# Fitting an antibody to elongation factor P

The binder covers a patch of bacterial elongation factor P where strands carrying aromatic, greasy and polar side chains meet loops dotted with acidic ones. It is an antibody Fv, made of a heavy chain (HC) and a light chain (LC) variable domain.

Target: MQKFIGIGQKGQAFARVKLRRLLTGTRVEKTFKSTDSAEGADVADMNLTFLYSDGEFWHFMNNTTFEQLAADEKAVGDNAKWLLDQAECIVTLWNGQPISVTPPNFVELEVVETDPGLKGDTAGTGGKPATLSTGAVVKVPLFVQIGEVIKVDTRSGEYVSRVK

Starting design: VH: EVQLVESGGGLVKPGGSLKLSCTASGFTFRIRSMSWVRQTPEKRLEWVAFISHSGRDIYYPDTVKGRFTISRDNAENTLYLQMSSLKSEDTAIYYCARNYGMHFAYWGLGTTLTVSS VL: DIQMTQSPSSLSASLGGRVTITCKASQDIYRYLAWYQHKPGKGPRLLIHYTSTLQPGIPSRFSGSGSGRDYSFSISNLEPEDVATYYCLQNHFQTSFGAGTKLELK

Computed backbone of the complex, before any changes:
Amino acid sequence: MQKFIGIGQKGQAFARVKLRRLLTGTRVEKTFKSTDSAEGADVADMNLTFLYSDGEFWHFMNNTTFEQLAADEKAVGDNAKWLLDQAECIVTLWNGQPISVTPPNFVELEVVETDPGLKGDTAGTGGKPATLSTGAVVKVPLFVQIGEVIKVDTRSGEYVSRVK
Amino acid sequence: EVQLVESGGGLVKPGGSLKLSCTASGFTFRIRSMSWVRQTPEKRLEWVAFISHSGRDIYYPDTVKGRFTISRDNAENTLYLQMSSLKSEDTAIYYCARNYGMHFAYWGLGTTLTVSS
Amino acid sequence: DIQMTQSPSSLSASLGGRVTITCKASQDIYRYLAWYQHKPGKGPRLLIHYTSTLQPGIPSRFSGSGSGRDYSFSISNLEPEDVATYYCLQNHFQTSFGAGTKLELK
């Protein structure tokens, strides 16, 4: 399996850039016009499966080749809170190094901590915080209980629905 | 505390079939990937099968591919290994394991399969 | 398949001493190497993953290091409870184990 990282030519040359998976799993192709100055910048998006984190690194695998790579906290950022084992993610590489991780648009996560519901007069109309299995905190309707699985939009951080 | 309890081992003739079970408790089973790993009489450890939490991703080594089927029932917190076309080299202690990535964080005590005439 | 060559196959050492076990992979495994302790009648116990990261609850007298194809595992201040067989596991490419190292105390 070969890594293909496209580098545009200097000057007015037309460059065709083929970005292959670093782990031979996901292929990305991009064409640049000759007016582009593509000196040294190799950006690739790879479809990888999240495996686990030890808090220092987040580990991803290509499901076809089984090859893995490690992303650090800067690459994962706030998206760490959405990552459940086996989540399909887009990992963006800059010159072979992970620089961002995009989680699935929707995730289904278990509520592991939340209040039991309405308490007193002031809780009647609002939502409540719920801590999910990944550590994320999401505002949920008052009827949501510990042990339920909820669907969340990872782009907004908002509750969508209960999962059956 | 994490508990993994294997069952279903026994004595089987070559060419036979057997299904192993593993009941899990002490964690949310339906969100964790699981594996079977075996220890041969020579004390070698061999990974046997992997299944992701949803059942979407399933992997086998070439030595068992086509003969073994891993499956899970998330409603019953149970992992299975259906084995067929059994050979003497399949004789081993079979462990149920909870994955941590592609390695194994928690293991059961094992159940023994003996394949012998 | 990635072959793991683990050595030595057995060793004896004194209480309070230090031992080192090595594993060599047939190709680069990019630090995806774990170490297990296995005692009779129990399931294996994960000690170290990703070369050097200790599992919660594992004493710091256990350590791991390495890169590329060459990896090491060490136990310092040996205690009677360390009598066991130790295995390395690579998990970069379709997991495979080393053959094991049986540790005994003198």
């Amino acid at each position: 399996m070969q890594k293909f990282i496209g580098i545009g030519q200097k000057g007015q040359a037309f460059a065709r850039v083929k970005l292959r998976r670093l782990l031979t799993g996901t292929r990305v192709e991009k064409t640049f016009k000759s007016t582009d100055s593509a000196e040294g910048a190799d950006v690739a998006d790879m479809n990888l499966t999240f495996l686990y984190s030890d808090g220092e690194f987040w580990h991803f695998m290509n499901n076809t080749t089984f090859e893995q790579l490690a992303a650090d906290e800067k690459a994962v950022g706030d998206n760490a809170k959405w990552l459940l084992d086996q989540a399909e993610c887009i990992v963006t590489l800059w010159n072979g190094q992970p620089i961002s991780v995009t989680p699935p648009n929707f995730v289904e996560l278990e509520v592991v901590e939340t209040d039991p519901g309405l308490k007193g007069d002031t809780a009647g109309t609002g939502g409540k915080p719920a801590t999910l299995s990944t550590g994320a905190v999401v505002k949920v309707p008052l009827f949501v209980q510990i042990g339920e699985v909820i669907k969340v939009d990872t782009r907004s951080g908002e509750y969508v629905s209960r999962v059956k | 505390e994490v508990q993994l309890v294997e069952s279903g081992g026994g004595l089987v003739k070559p060419g036979g079939s057997l299904k192993l079970s593993c009941t899990a408790s002490g964690f949310t089973f339906r969100i964790r990937s699981m594996s079977w790993v075996r220890q041969t009489p020579e004390k070698r450890l061999e990974w046997v099968a992997f299944i992701s939490h949803s059942g979407r991703d399933i992997y086998y080594p070439d030595t068992v591919k086509g003969r073994f089927t891993i499956s899970r029932d998330n409603a019953e917190n149970t992992l299975y290994l259906q084995m067929s076309s059994l050979k003497s080299e399949d004789t081993a202690i079979y462990y149920c394991a909870r994955n941590y990535g592609m390695h194994f964080a928690y293991w059961g005590l094992g159940t023994t399969l003996t394949v012998s005439s | 398949d990635i072959q793991m060559t683990q050595s030595p196959s057995s060793l004896s050492a004194s209480l309070g001493g230090r031992v080192t076990i090595t594993c060599k992979a047939s190709q680069d495994i990019y630090r995806y190497l774990a170490w297990y302790q296995h005692k009779p009648g129990k399931g294996p116990r994960l000690l170290i993953h990703y070369t050097s990261t200790l599992q919660p609850g594992i004493p710091s007298r256990f350590s791991g290091s390495g890169s590329g194809r060459d990896y090491s595992f060490s136990i310092s201040n040996l205690e009677p409870e360390d009598v066991a067989t130790y295995y390395c596991l690579q998990n970069h490419f379709q997991t495979s184990f080393g053959a094991g190292t049986k540790l005994e105390l003198k």

Every structure and binding outcome here is a computer prediction, not a measurement. Numbering runs sequentially along each chain. Binder residues are marked HC or LC, and unmarked residues are the target's.

## Variant 1

Q: What do HC D57K and HC Y100L do to binding?

A: Predicted binding is enhanced. HC D57 only grazed N63 and Q86, whereas lysine hydrogen-bonds to T49 and Q86 and takes over the E88 salt bridge from HC R56. HC L100 still packs against Y52, though the tyrosine's hydrogen bond to the S53 backbone is gone. Swapping a negative charge for a positive one near E88 plausibly helps, but neither substitution is tested alone. Both carry forward.

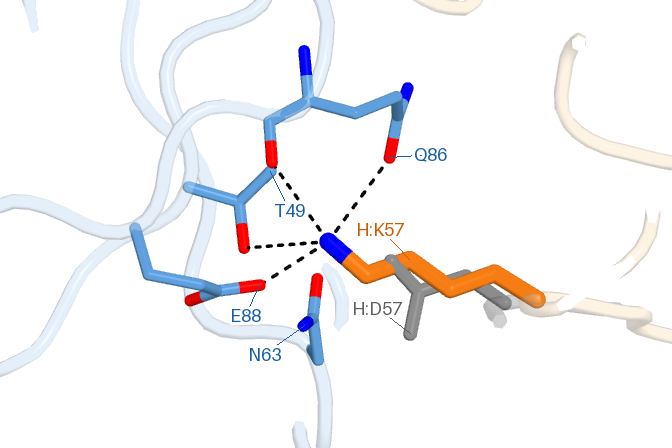
HC D57K beside T49, N63, Q86 and E88, with the old side chain gray, the new one orange and target residues blue. Dashes in these pictures mark polar contacts in a single prediction; the text goes by what most predictions agree on, which may be fewer bonds.

## Variant 2

Q: What is the net effect of adding HC R30K, HC L100F and HC G101N to the best design so far?

A: A large predicted loss, with no reliable pose. Previously, HC R30 formed a salt bridge with E110, HC L100 leaned on Y52, and HC G101 brushed L51 and Y52. Larger side chains may crowd that spot, but there are no new contacts to check.

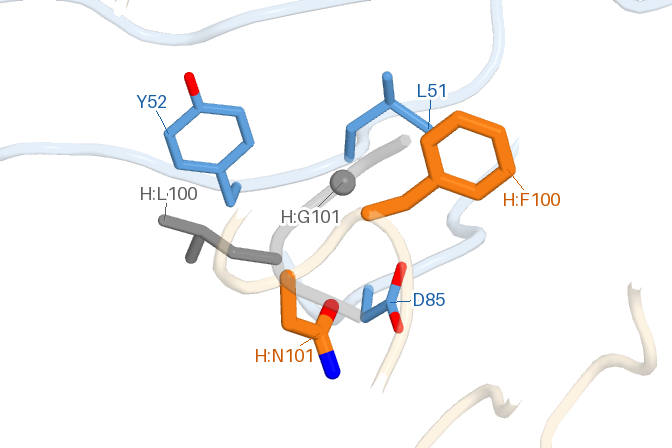
HC G101N and HC L100F laid onto the earlier pose, near L51, Y52 and D85.

## Variant 3

Q: Is the variant with HC H103Y and LC Y32Q worth pursuing?

A: No, it is predicted to bind far worse. HC Y103 packs against Y52 as histidine did. LC Y32, however, lay against H59, Q68 and L69, hydrogen-bonding to H59 and the backbone of L69 and A70. Glutamine keeps only the Q68 packing, which makes it the likelier culprit.

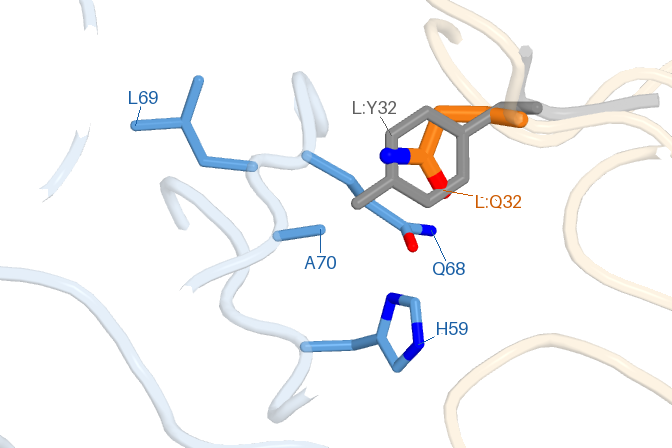
LC Y32Q with H59, Q68, L69 and A70.

## Variant 4

Q: How does the variant with LC Y32I and LC Y50G rank against the best design so far?

A: Far below it in predicted binding, and the complex cannot be placed with confidence. Isoleucine lacks the hydrogen-bonding hydroxyl of LC Y32, and glycine removes the ring that covered F57, H59 and A70. Losing both rings probably strips away much of the LC's footing.

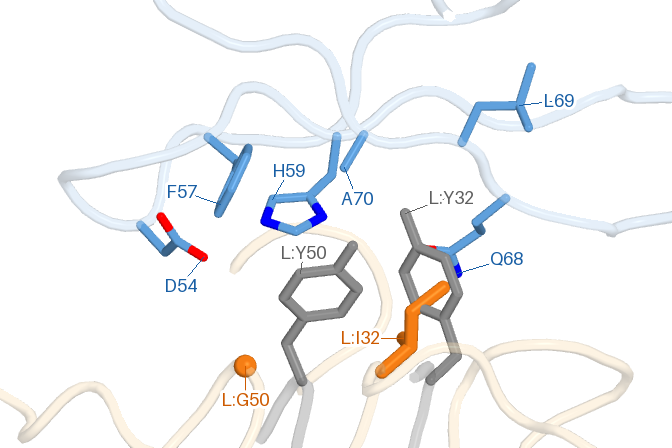
LC Y32I and LC Y50G around F57, H59, Q68 and A70.

## Variant 5

Q: Does LC T53K reduce affinity for the target?

A: No, predicted affinity increases. Threonine hardly reached D54, while the longer lysine lies against it and forms a salt bridge with E56. Matching this acidic loop seems to outweigh the contacts lost between LC H49 and Y52 and between LC Y50 and A70. The lysine stays.

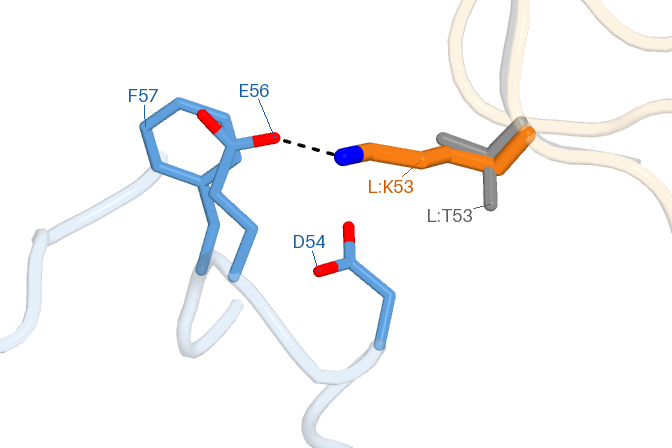
LC T53K next to D54, E56 and F57.

## Variant 6

Q: What do LC K53R and LC H92W mean for binding?

A: Predicted binding is greatly reduced. Arginine keeps the E56 salt bridge but leaves D54. Tryptophan still packs against E67 and Q68, yet loses the histidine's hydrogen bonds to the Q68 backbone. HC contacts change too, with HC Y59 leaving M61 and N63, so the bulkier pair may shift the whole binder.

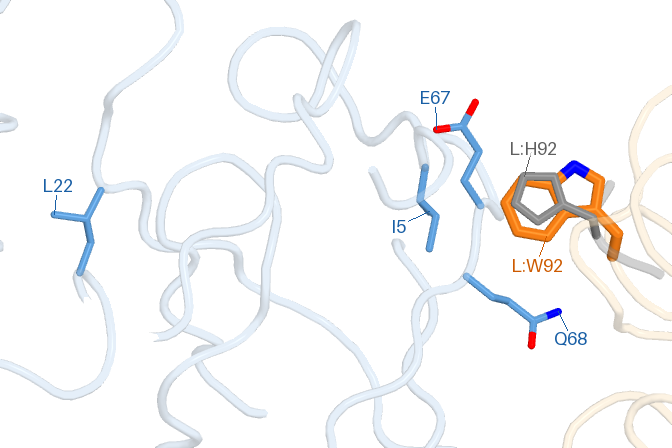
LC H92W with I5, L22, E67 and Q68.

## Variant 7

Q: What is the net effect of HC Y59Q, HC G101W and LC Y50H?

A: A large loss in predicted binding, and no trustworthy pose. HC Y59 had covered M61 and F66 and hydrogen-bonded to N63, while LC Y50 covered F57 and H59. Both become smaller and more polar as tryptophan replaces the tiny glycine beside L51 and Y52. Any of these could be responsible.

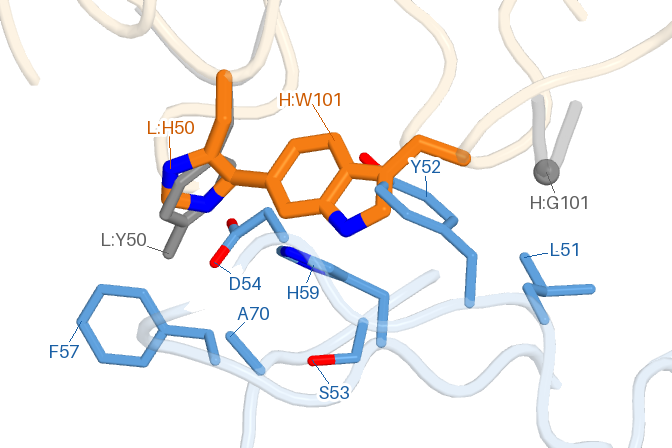
HC G101W and LC Y50H laid onto the earlier pose, near L51, Y52, F57 and H59.

## Variant 8

Q: Is the variant with HC K57L, LC H49V and LC Y50W worth pursuing?

A: No, it is expected to bind worse. Leucine can replace neither the lysine's hydrogen bonds to T49 and Q86 nor its E88 salt bridge, and HC links to D85 and E110 also go. LC V49 stays as peripheral as the histidine, while LC W50 keeps F57 and H59 and adds A70. The lost polar contacts look like the main cost.

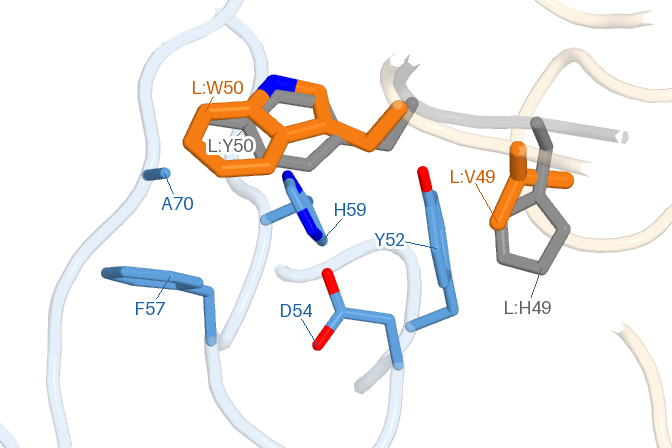
LC Y50W and LC H49V near Y52, D54, F57, H59 and A70.

## Variant 9

Q: Where does the variant with HC S33R and LC Y30R rank?

A: About level with the best design so far in predicted binding, so it is not adopted. HC R33 trades serine's D85 hydrogen bond for bonds to the F50 and L51 backbone and packing against L51 and Q86. LC R30 merely skims the target, where tyrosine had no lasting contact. Losses nearby, including the HC R30 salt bridge to E110, may cancel the gains.

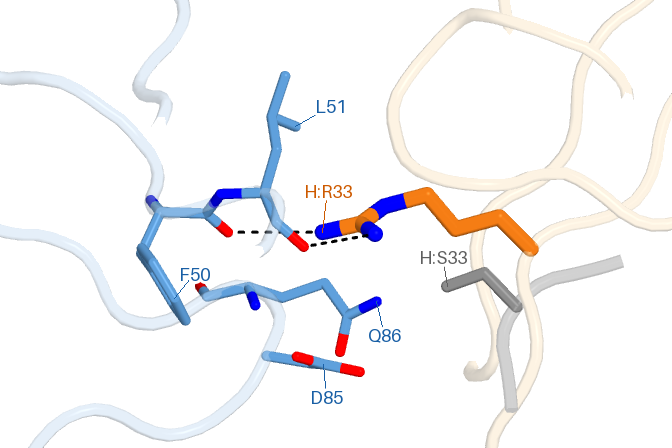
HC S33R among F50, L51, D85 and Q86.

## Variant 10

Q: Do HC F50I, HC Y59D and LC Y50F reduce affinity?

A: Yes, modelled affinity falls sharply. HC D59 keeps F66 but loses M61 and N63, and HC I50 gives up a faint touch on Q86. LC F50 packs against F57 and H59 as tyrosine did. A short, charged aspartate on a greasy patch is a likely liability, though HC links to D85 and E110 also disappear.

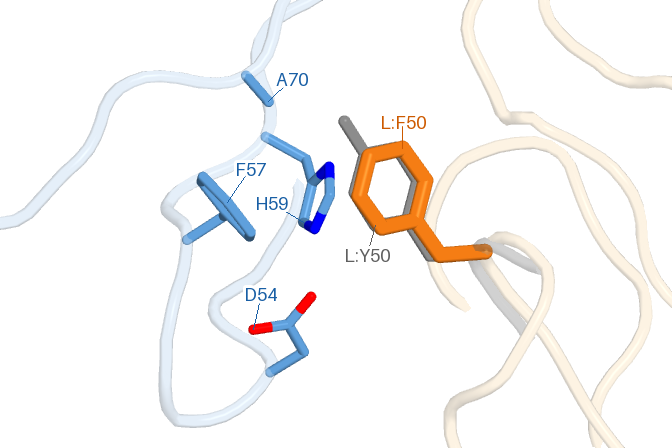
LC Y50F with D54, F57, H59 and A70.

## Variant 11

Q: How does HC Y59R affect binding?

A: Predicted binding is reduced. Arginine preserves the N63 hydrogen bond and F66 packing but loses M61, and backbone bonds to Q68 and Q86 drop out elsewhere. This lone substitution suggests that the patch prefers an aromatic ring, in keeping with the glutamine and aspartate variants.

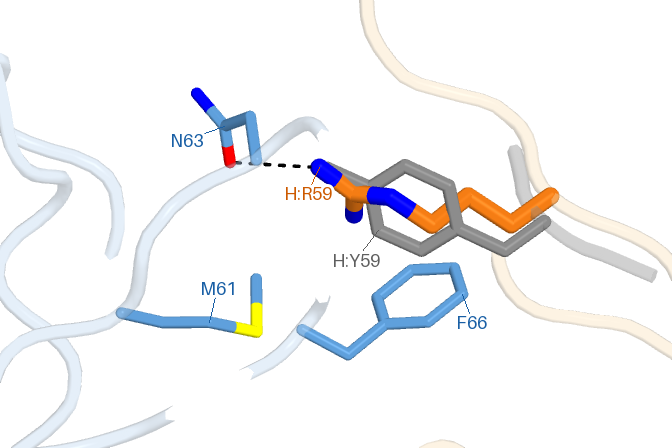
HC Y59R beside M61, N63 and F66.

## Variant 12

Q: What is the net effect of HC I31H, LC H92Y and LC F93K?

A: A net gain in predicted binding. HC H31 hydrogen-bonds to E110, where isoleucine had no steady partner. LC Y92 keeps the packing on E67 and Q68 and the backbone-to-backbone bond with Q68, losing the histidine's side-chain bond. LC K93 rests against E67 like the phenylalanine, and its charge may suit that acid, although no salt bridge appears. Credit cannot be divided, and all three carry forward.

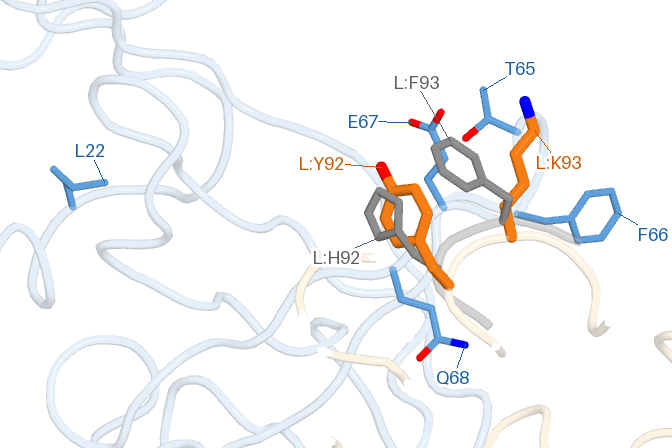
LC H92Y and LC F93K near T65, F66, E67 and Q68.

## Variant 13

Q: Is the variant with HC G101R and LC Y32F worth pursuing?

A: No, it is predicted to bind far worse, with no dependable pose. Phenylalanine lacks the hydroxyl that LC Y32 offered to H59 and the nearby backbone, while arginine may be too large beside L51 and Y52. Either could account for the drop.

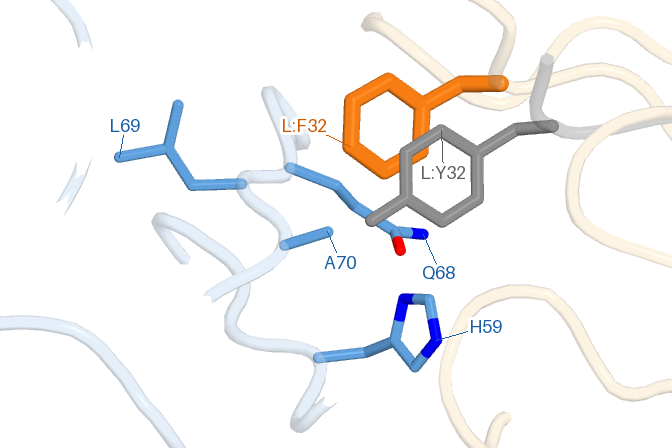
LC Y32F with H59, Q68, L69 and A70.

## Variant 14

Q: How does LC Y92F rank against the best design so far?

A: Roughly level in predicted binding. Phenylalanine retains the packing on E67 and Q68 and the backbone bond to Q68, so the hydroxyl seems dispensable. HC K57 loses its bond to the Q86 backbone without evident cost. The tyrosine remains.

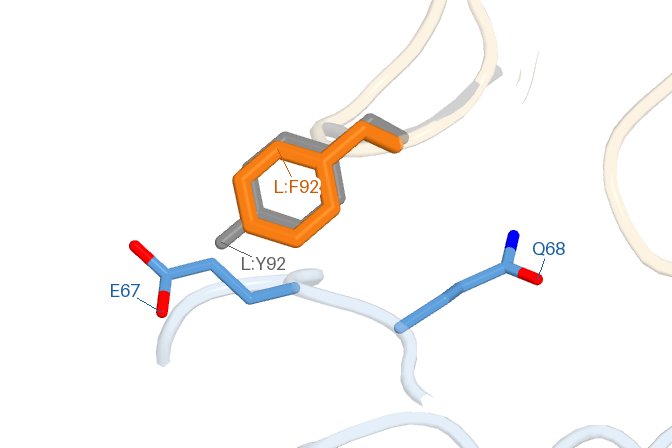
LC Y92F against E67 and Q68.

## What the target wants

The overall best is variant 12, combining HC I31H, D57K and Y100L with LC T53K, H92Y and F93K. It has a confidently modelled interface and is predicted to bind far better than the starting design.

Final design: VH: EVQLVESGGGLVKPGGSLKLSCTASGFTFRHRSMSWVRQTPEKRLEWVAFISHSGRKIYYPDTVKGRFTISRDNAENTLYLQMSSLKSEDTAIYYCARNLGMHFAYWGLGTTLTVSS VL: DIQMTQSPSSLSASLGGRVTITCKASQDIYRYLAWYQHKPGKGPRLLIHYTSKLQPGIPSRFSGSGSGRDYSFSISNLEPEDVATYYCLQNYKQTSFGAGTKLELK

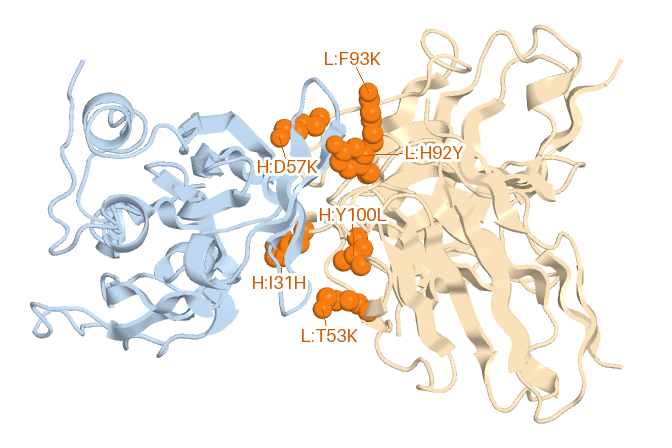
The final complex, with the target pale blue, the binder pale orange and changed side chains as orange spheres.

The predictions favor aromatic rings over the middle of the site: HC Y59 on M61 and F66, LC Y50 on F57 and H59, and LC Y32 hydrogen-bonding among H59, L69 and A70. Tyrosine or phenylalanine serves at LC 92, pairing backbones with Q68, while HC L100, M102 and H103 cover L51, Y52 and M61.

Around the acidic rim, they favor positive charges and hydrogen-bond donors: LC K53 for E56, HC K57 for E88, T49 and Q86, and HC R30 and H31 for E110.

They disfavor replacing the ring at HC 59 with a polar or charged side chain. Replacing LC Y32, enlarging HC G101, and putting leucine at HC 57 or tryptophan at LC 92 also look risky, although each was tried only alongside other substitutions.